Client: My target is a DUF385 domain-containing protein from Actinomycetes: MSESTNPAVTRTHPPDLLMKLVNPVMKAFLRRGKGGPSEALMLLRFTGRQSGRQFEIPVAQQRIGDRLWVFTNSGWRANLRGGADVEVTLRGERLPMRALLDEDPASVAVKYRSMIEKVGVKNARRLGITVNVDRVPTLEELEEAVRQYGLSIVYLDPRG

The starting design is a 67-residue minibinder: MSIEEIKEIFLMMARENGLEEVIGALYASAESLYRDGDINDEEYRELRRSIYEFKEFLEKELEKEAQ

Structure prediction before any mutation:
């Protein structure tokens, strides 16, 4: 039997170790406030409700109307339930904002669908999802994905 | 963020700032983790190897764009 290579014979590079560098490096380049990363990303700063510690994470910029939206299923979003005052670093400028978390499957599905229509099925990966069909998913398909993967949207509005 | 988004962002940073500067930032961050005691000697060696492999990936992607 000729098993030419077995991927299990590996020099494992644990993804966790490299991922420890990703946020610091992205943050360093975002703080410069220039170039493509600053056009695509922003820094979201908030207080962890359990720890009281400050967290600062890179998130994708999505401007829709007069609001910034963050499409996410990450655990940190729990810190924003019920609303939270946050700070956003956008192109090097620190902006006080109010965060509201939307986890309602019907509402989230509609907005994911609208964004997929706008950016195209191939570009849905910028929303953190992969569309595996050659069409825009139905609302029912997206609601199921919302429930299955915990998709949500953080709305960010200016505060005084 | 997905690994695919991270790769795209690092390509974007490399296009705009130079590959050497982006990779240098990764090495500096790894050294900081090691110096602070957040990773041990073996983890640091593995991390530096991972950065080297990521550099090779970014180089190949940037070459495709130049052609």
């Amino acid at each position: 039997m000729s098993e030419s290579t077995n991927p299990a014979v590996t020099r494992t590079h644990p993804p966790d170790l490299l991922m420890k560098l990703v946020n610091p490096v992205m943050k360093a380049f975002l703080r410069r406030g220039k170039g493509g990363p600053s056009e695509a990303l922003m820094l979201l700063r908030f207080t962890g409700r359990q720890s009281g510690r400050q967290f600062e994470i890179p998130v994708a910029q999505q401007r829709i109307g007069d609001r910034l939206w963050v499409f996410t299923n990450s655990g940190w979003r729990a810190n924003l339930r019920g609303g939270a005052d946050v700070e956003v670093t956008l192109r090097g400028e620190r902006l006080p904002m109010r965060a509201l978390l939307d986890e309602d499957p019907a509402s989230v599905a509609v907005k994911y669908r609208s964004m997929i229509e706008k950016v195209g099925v191939k570009n849905a990966r910028r929303l953190g999802i992969t569309v595996n069909v050659d069409r825009v998913p139905t609302l029912e398909e997206l609601e199921e994905a919302v429930r299955q993967y915990g998709l949500s949207i953080v709305y960010l509005d200016p505060r005084g | 963020m997905s690994i695919e988004e991270i790769k795209e962002i690092f390509l974007m940073m490399a296009r705009e700032n130079g590959l050497e500067e982006v990779i240098g930032a990764l090495y500096a961050s790894a050294e900081s983790l090691y110096r602070d005691g957040d990773i041990n000697d073996e983890e640091y060696r593995e991390l530096r190897r991972s950065i080297y492999e990521f550099k090779e990936f970014l180089e190949k992607e940037l070459e495709k764009e130049a052609q």

How does it sit?

Consultant: Its three helices cover a largely hydrophobic surface. On helix 1, binder Ile6, Ile9, Phe10 and Met13 lie along target Val22, Val25, Met26 and Phe29. Helices 2 and 3 gather around target Leu21, while binder Asn17 and Glu21 make polar bonds to target Arg32. Every structure and binding outcome here is predicted rather than measured.

Client: What happens in the first round, with binder Met13 to Val and Ser29 to Phe?

Consultant: Met13 rests against target Met26, Phe29 and Pro37, while Ser29 only grazes Leu21, Pro24 and Val25. The pair is predicted to impair binding, so the starting design remains the template. No reliable pose emerges. Valine may be too short, or phenylalanine too bulky.

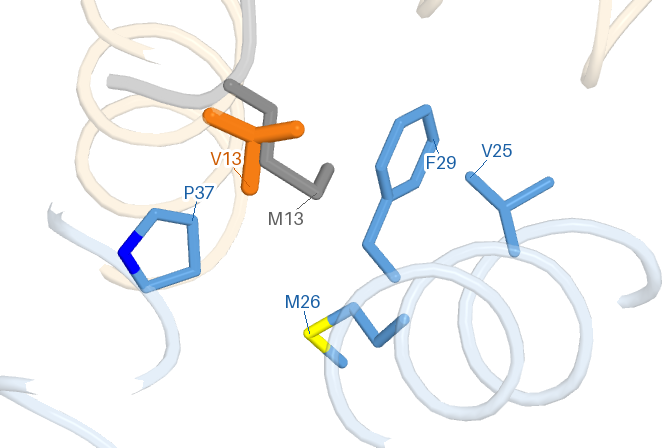
Binder Met13 to Val, with the old side chain gray, the new one orange, and target Val25, Met26, Phe29 and Pro37 blue. In every panel, a dashed line is a polar contact in that particular model; only those that persist from model to model count as bonds in the text.

Client: What about Arg45 to Glu and Leu47 to Val, on binder helix 3?

Consultant: Arg45 has no lasting contact, and Leu47 touches target Leu17, Leu18 and Leu21. The predicted effect is positive, and both changes enter the template. Val47 keeps only Leu21, and Glu45 stays off the target. Binder Ser2 and Ile6 pick up target Arg126 and Pro14, while binder Met13 leaves Pro37. The binder may settle differently, but neither change can be credited alone.

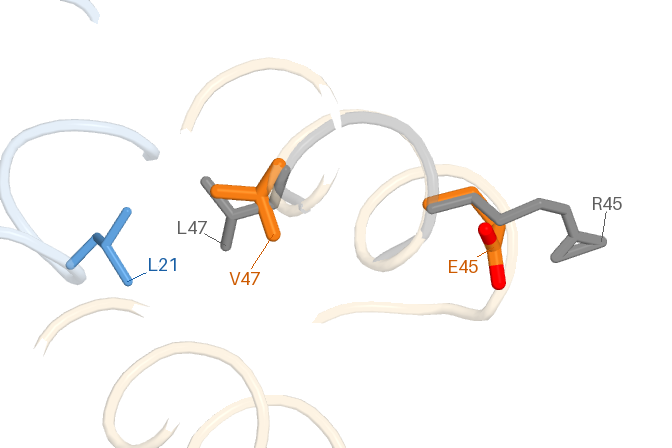
Leu47 to Val and Arg45 to Glu, with target Leu21 and the old binder overlaid on the new pose.

Client: And binder Met12 to Val with Val47 to Tyr?

Consultant: Met12 covers target Gly36, Pro37 and Ala40, and Val47 meets Leu21. This is computed to be unfavorable, and the template stands. Tyr47 touches target Leu17 and Leu21 and hydrogen-bonds to the Leu17 backbone, but Val12 retains only Pro37. Lost coverage, or valine's poor fit to a helix, may outweigh the new bond.

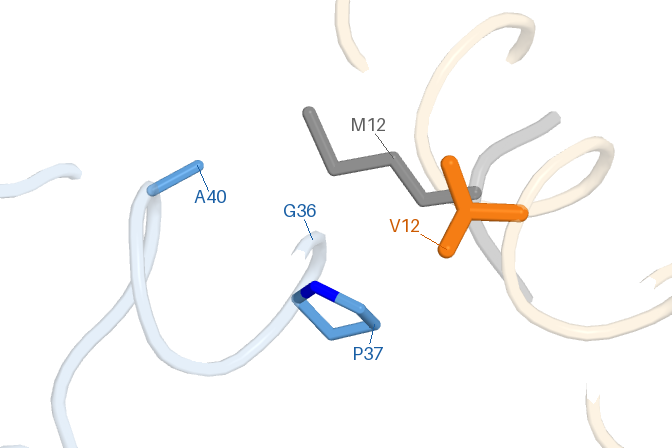
Met12 to Val beside target Gly36, Pro37 and Ala40.

Client: What does Met1 to Gln do at the binder's tip?

Consultant: Met1 lies against target Met26 and Leu41. The change brings a large predicted loss and is dropped. The binder can no longer be placed with confidence. Glutamine is similar in length but polar, which suggests that this patch prefers a hydrophobic partner.

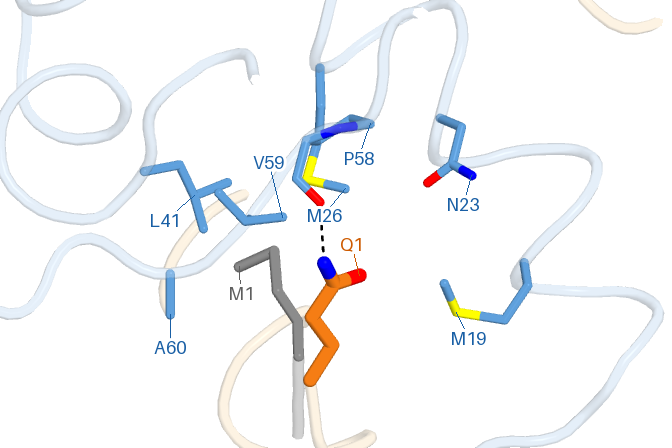
Met1 to Gln near target Met26, Leu41 and Pro58.

Client: Suppose we change binder Met1 to Trp and Ser2 to Glu?

Consultant: Met1 has those same partners, and Ser2 touches target Arg126. Together the changes are predicted to be deleterious, so neither stays. Trp1 adds target Met19, Val59 and a hydrogen bond to the Pro58 backbone, and Glu2 forms a salt bridge with Arg125. However, binder Glu16 loses its bond to the target Gly36 backbone, so gains at one end may unsettle the other.

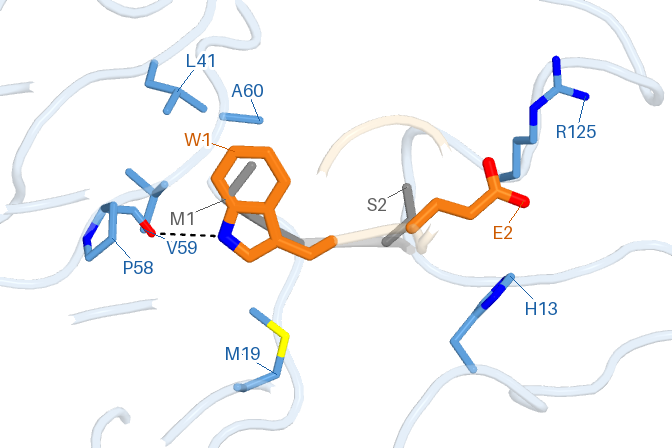
Met1 to Trp and Ser2 to Glu among target Met19, Leu41, Pro58, Val59 and Arg125.

Client: How does Ala25 to Phe fare on binder helix 2?

Consultant: Ala25 sits against target Val25. The predicted effect is strongly negative, and alanine stays. There is no dependable pose to inspect, but a rigid ring may be hard to fit where the helices approach closely.

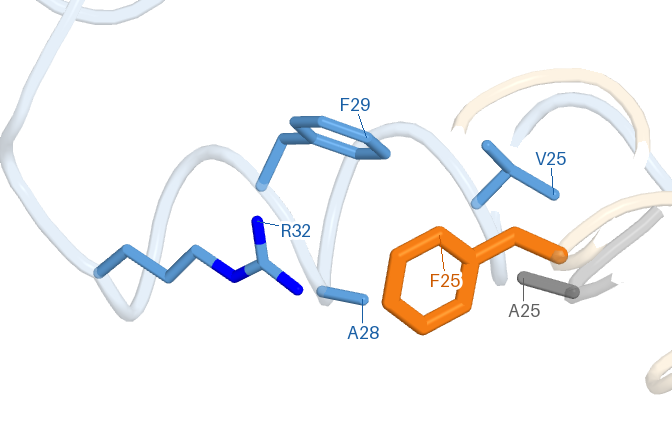
Ala25 to Phe with target Val25, Ala28, Phe29 and Arg32.

Client: And Phe10 to Trp on binder helix 1?

Consultant: Phe10 nestles among target Val22, Val25 and Met26. Tryptophan is computed to be highly unfavorable and is not kept. The pose becomes uncertain, possibly because the larger ring overfills a space that suits phenylalanine.

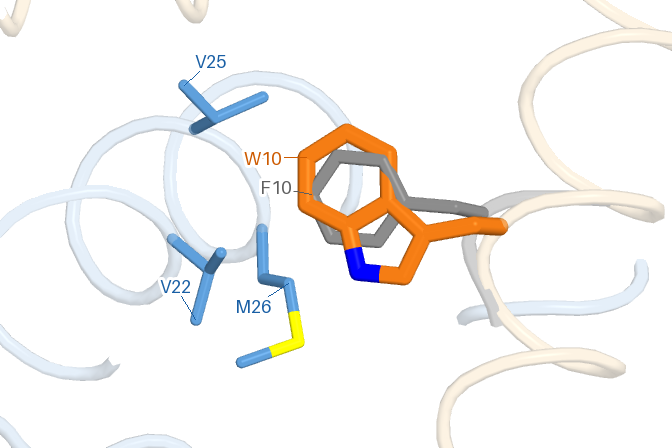
Phe10 to Trp, overlaid on the earlier design's pose, with target Val22, Val25 and Met26.

Client: What about Glu5 to Phe on the same helix?

Consultant: Glu5 only brushes target Ala60, Gln62 and Arg126. This change is predicted to improve binding greatly, and it joins the template. Phe5 lies against target Leu41, Ala60 and Arg126, probably covering nonpolar surface that a carboxylate suits poorly. Binder Met1 trades target Met26 for Pro58, Ile3 gains Leu18 and Met13 regains Pro37, while binder Ser2 and Met12 release Arg126 and Ala40.

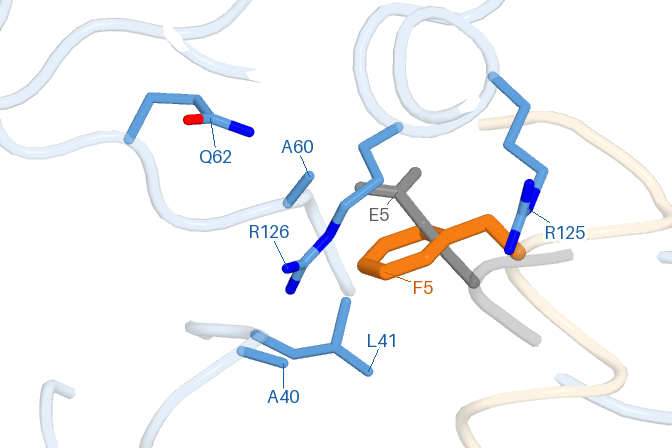
Glu5 to Phe near target Leu41, Ala60, Gln62 and Arg126.

Client: Then binder Phe5 to Tyr, together with Glu56 to Thr?

Consultant: Phe5 has the contacts just described, and Glu56 on helix 3 has no stable ones. The pair is predicted to be beneficial and becomes the new template. Tyr5 keeps only target Arg126, and Thr56 stays free of the target. The contacts don't explain the gain, and either change could be responsible.

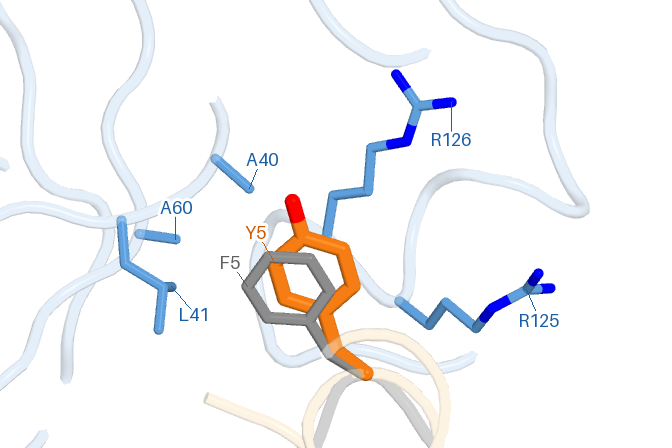
Phe5 to Tyr with target Leu41, Ala60, Arg125 and Arg126.

Client: What does binder Ala25 to Met give?

Consultant: Ala25 still touches target Val25. Methionine is predicted to be neutral, leaving the template as it is. Met25 adds target Phe29, but binder Glu21 loses its contact with that ring, so the exchange may cancel out. A flexible chain seems to fit where phenylalanine struggles.

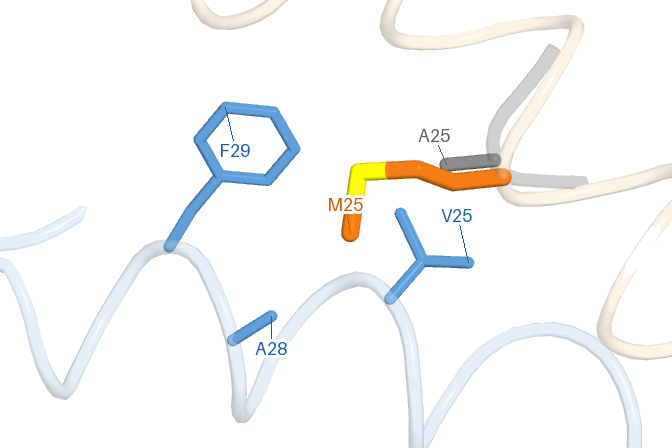
Ala25 to Met beside target Val25, Ala28 and Phe29.

Client: How about binder Glu8 to Phe and Ile51 to Val?

Consultant: Glu8 on helix 1 forms a salt bridge with target Arg125, and Ile51 on helix 3 leans on Leu21. The result is a large predicted loss, and both are discarded. Phe8 finds no steady partner, and Val51 hardly reaches Leu21. Losing either the charge pair or the packing could be costly.

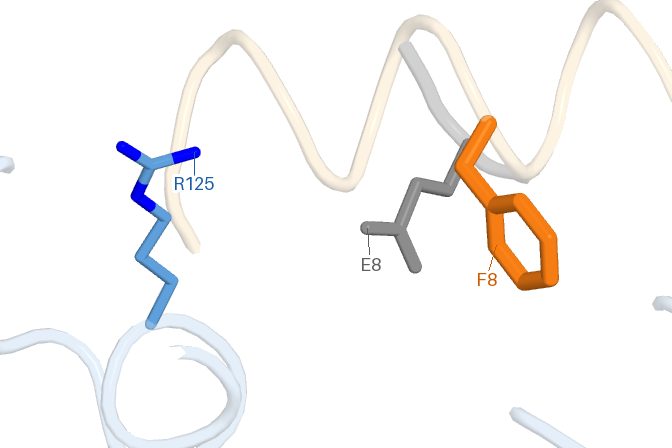
Glu8 to Phe with target Arg125.

Client: And if Ile51 to Val comes with binder Asp36 to Asn?

Consultant: Ile51 meets target Leu21, while Asp36 on helix 2 has no persistent contact. The predicted effect is negligible, so the template holds. Asn36 stays unengaged and Val51 again just skims Leu21. Since valine appears tolerated, the previous round's loss probably comes from replacing Glu8 and its salt bridge.

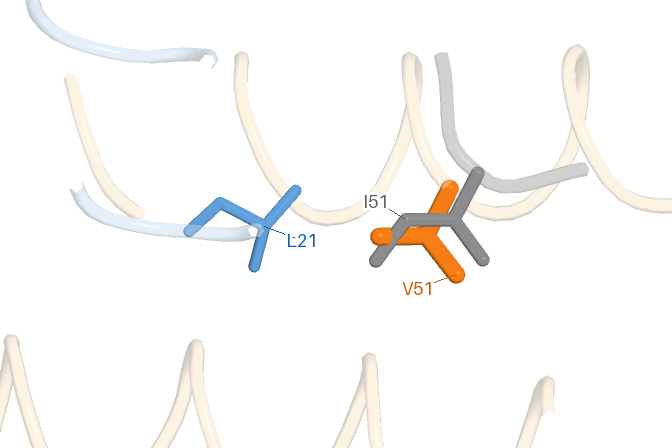
Ile51 to Val with target Leu21.

Client: What happens with binder Tyr5 to Thr?

Consultant: Tyr5 rests on target Arg126. Threonine is predicted to impair binding severely, so tyrosine stays. Thr5 scarcely reaches Arg126, and binder Glu8 loses its bridge to Arg125, although binder Ile9 gains Pro37. An aromatic ring here may both cover the target and steady the neighboring charge pair.

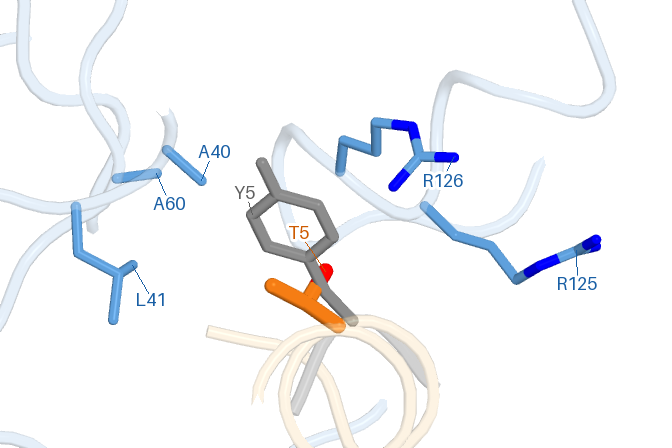
Tyr5 to Thr near target Leu41, Ala60, Arg125 and Arg126.

Client: What about binder Ile9 to Leu with Ala25 to Phe?

Consultant: Ile9 spans target Met26 and Leu41, and Ala25 faces Val25. This round is computed to be very unfavorable and is set aside. Phe25 reaches target Val25, Ala28 and Phe29, but Leu9 loses Met26 and binder Met1 loses Pro58. Phe25 alone gives a large predicted loss on an earlier template, so leucine's share is unclear.

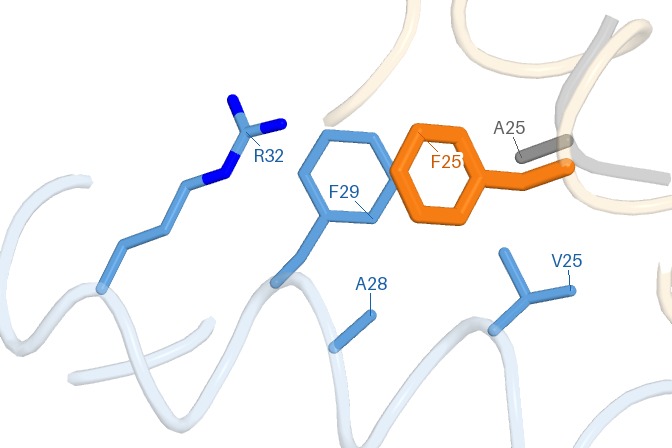
Ala25 to Phe among target Val25, Ala28, Phe29 and Arg32.

Client: And binder Met1 to Phe with Glu21 to Lys?

Consultant: Met1 now touches target Met26, Leu41 and Pro58, while Glu21 lies against Phe29 and pairs with Arg32. The predicted effect is negative, and the template is unchanged. Phe1 adds target Val59 and Ala60, but Lys21 holds no contact. A positive charge near Arg32 is a plausible cause, though the changes aren't separated.

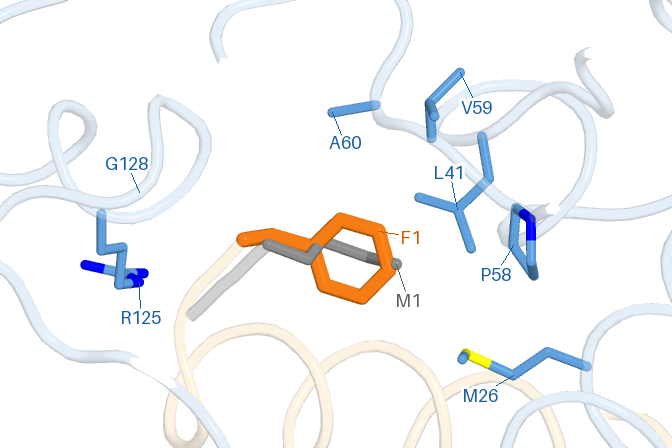
Met1 to Phe with target Met26, Leu41, Pro58, Val59 and Ala60.

Client: How do binder Ser29 to Trp and Ile39 to Trp fare?

Consultant: Ser29 hydrogen-bonds to the backbone of target Leu21, and Ile39, in a loop, lightly brushes Leu17. The pair is predicted to be strongly deleterious and is not adopted. Trp29 trades that bond for contact with target Pro24 and Val25, and Trp39 covers Leu17, Lys20 and Leu21. Binder Ile3 loses target Pro14 and Leu18, and binder Leu33 loses Lys20, suggesting that the added bulk displaces existing packing.

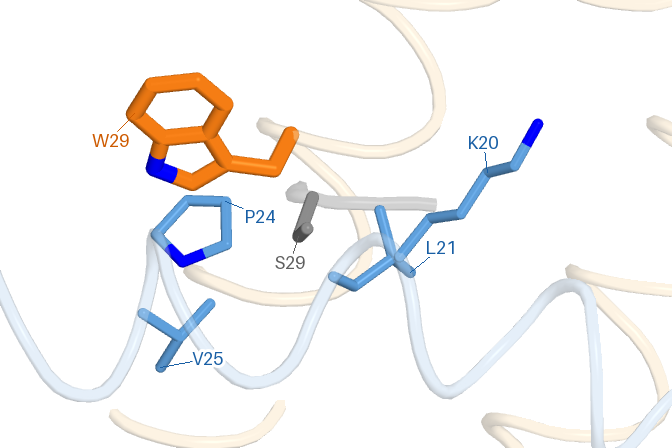
Ser29 to Trp beside target Lys20, Leu21, Pro24 and Val25.

Client: Which design comes out best overall?

Consultant: The template from round nine, a large predicted gain over the start, carrying Glu5 to Tyr, Arg45 to Glu, Leu47 to Val and Glu56 to Thr: MSIEYIKEIFLMMARENGLEEVIGALYASAESLYRDGDINDEEYEEVRRSIYEFKTFLEKELEKEAQ

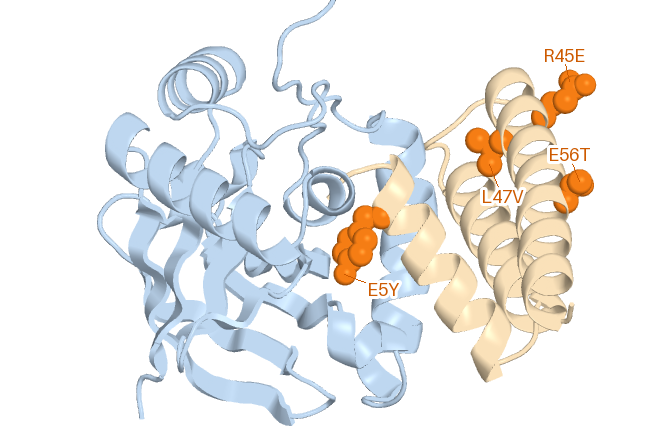
The final complex, with the target pale blue, the binder pale orange and side chains that differ from the start as orange spheres.

Client: So what does this target want from a binder?

Consultant: The predictions favor a closely fitted hydrophobic face. Binder Met1, Ile6, Ile9, Phe10, Met12 and Met13 cover target Val22, Val25, Met26, Phe29, Pro37 and Leu41, while aliphatic residues at binder positions 26, 33, 47 and 51 surround target Leu21. The clearest predicted gain comes from an aromatic ring at binder position 5, against target Arg126. At the edges, the predictions favor acidic binder residues at 8 and 21, facing target Arg125 and Arg32.

They disfavor glutamine at binder position 1, threonine at 5, tryptophan at 10 and phenylalanine at 25, where alanine or methionine fits. Shortening Met12 or Met13, or putting a ring at 1 or 29, also looks risky, though that evidence comes from paired changes. Added bulk often makes new contacts without improving predicted binding, so the favored designs fill underused space while preserving the packing and salt bridges already there.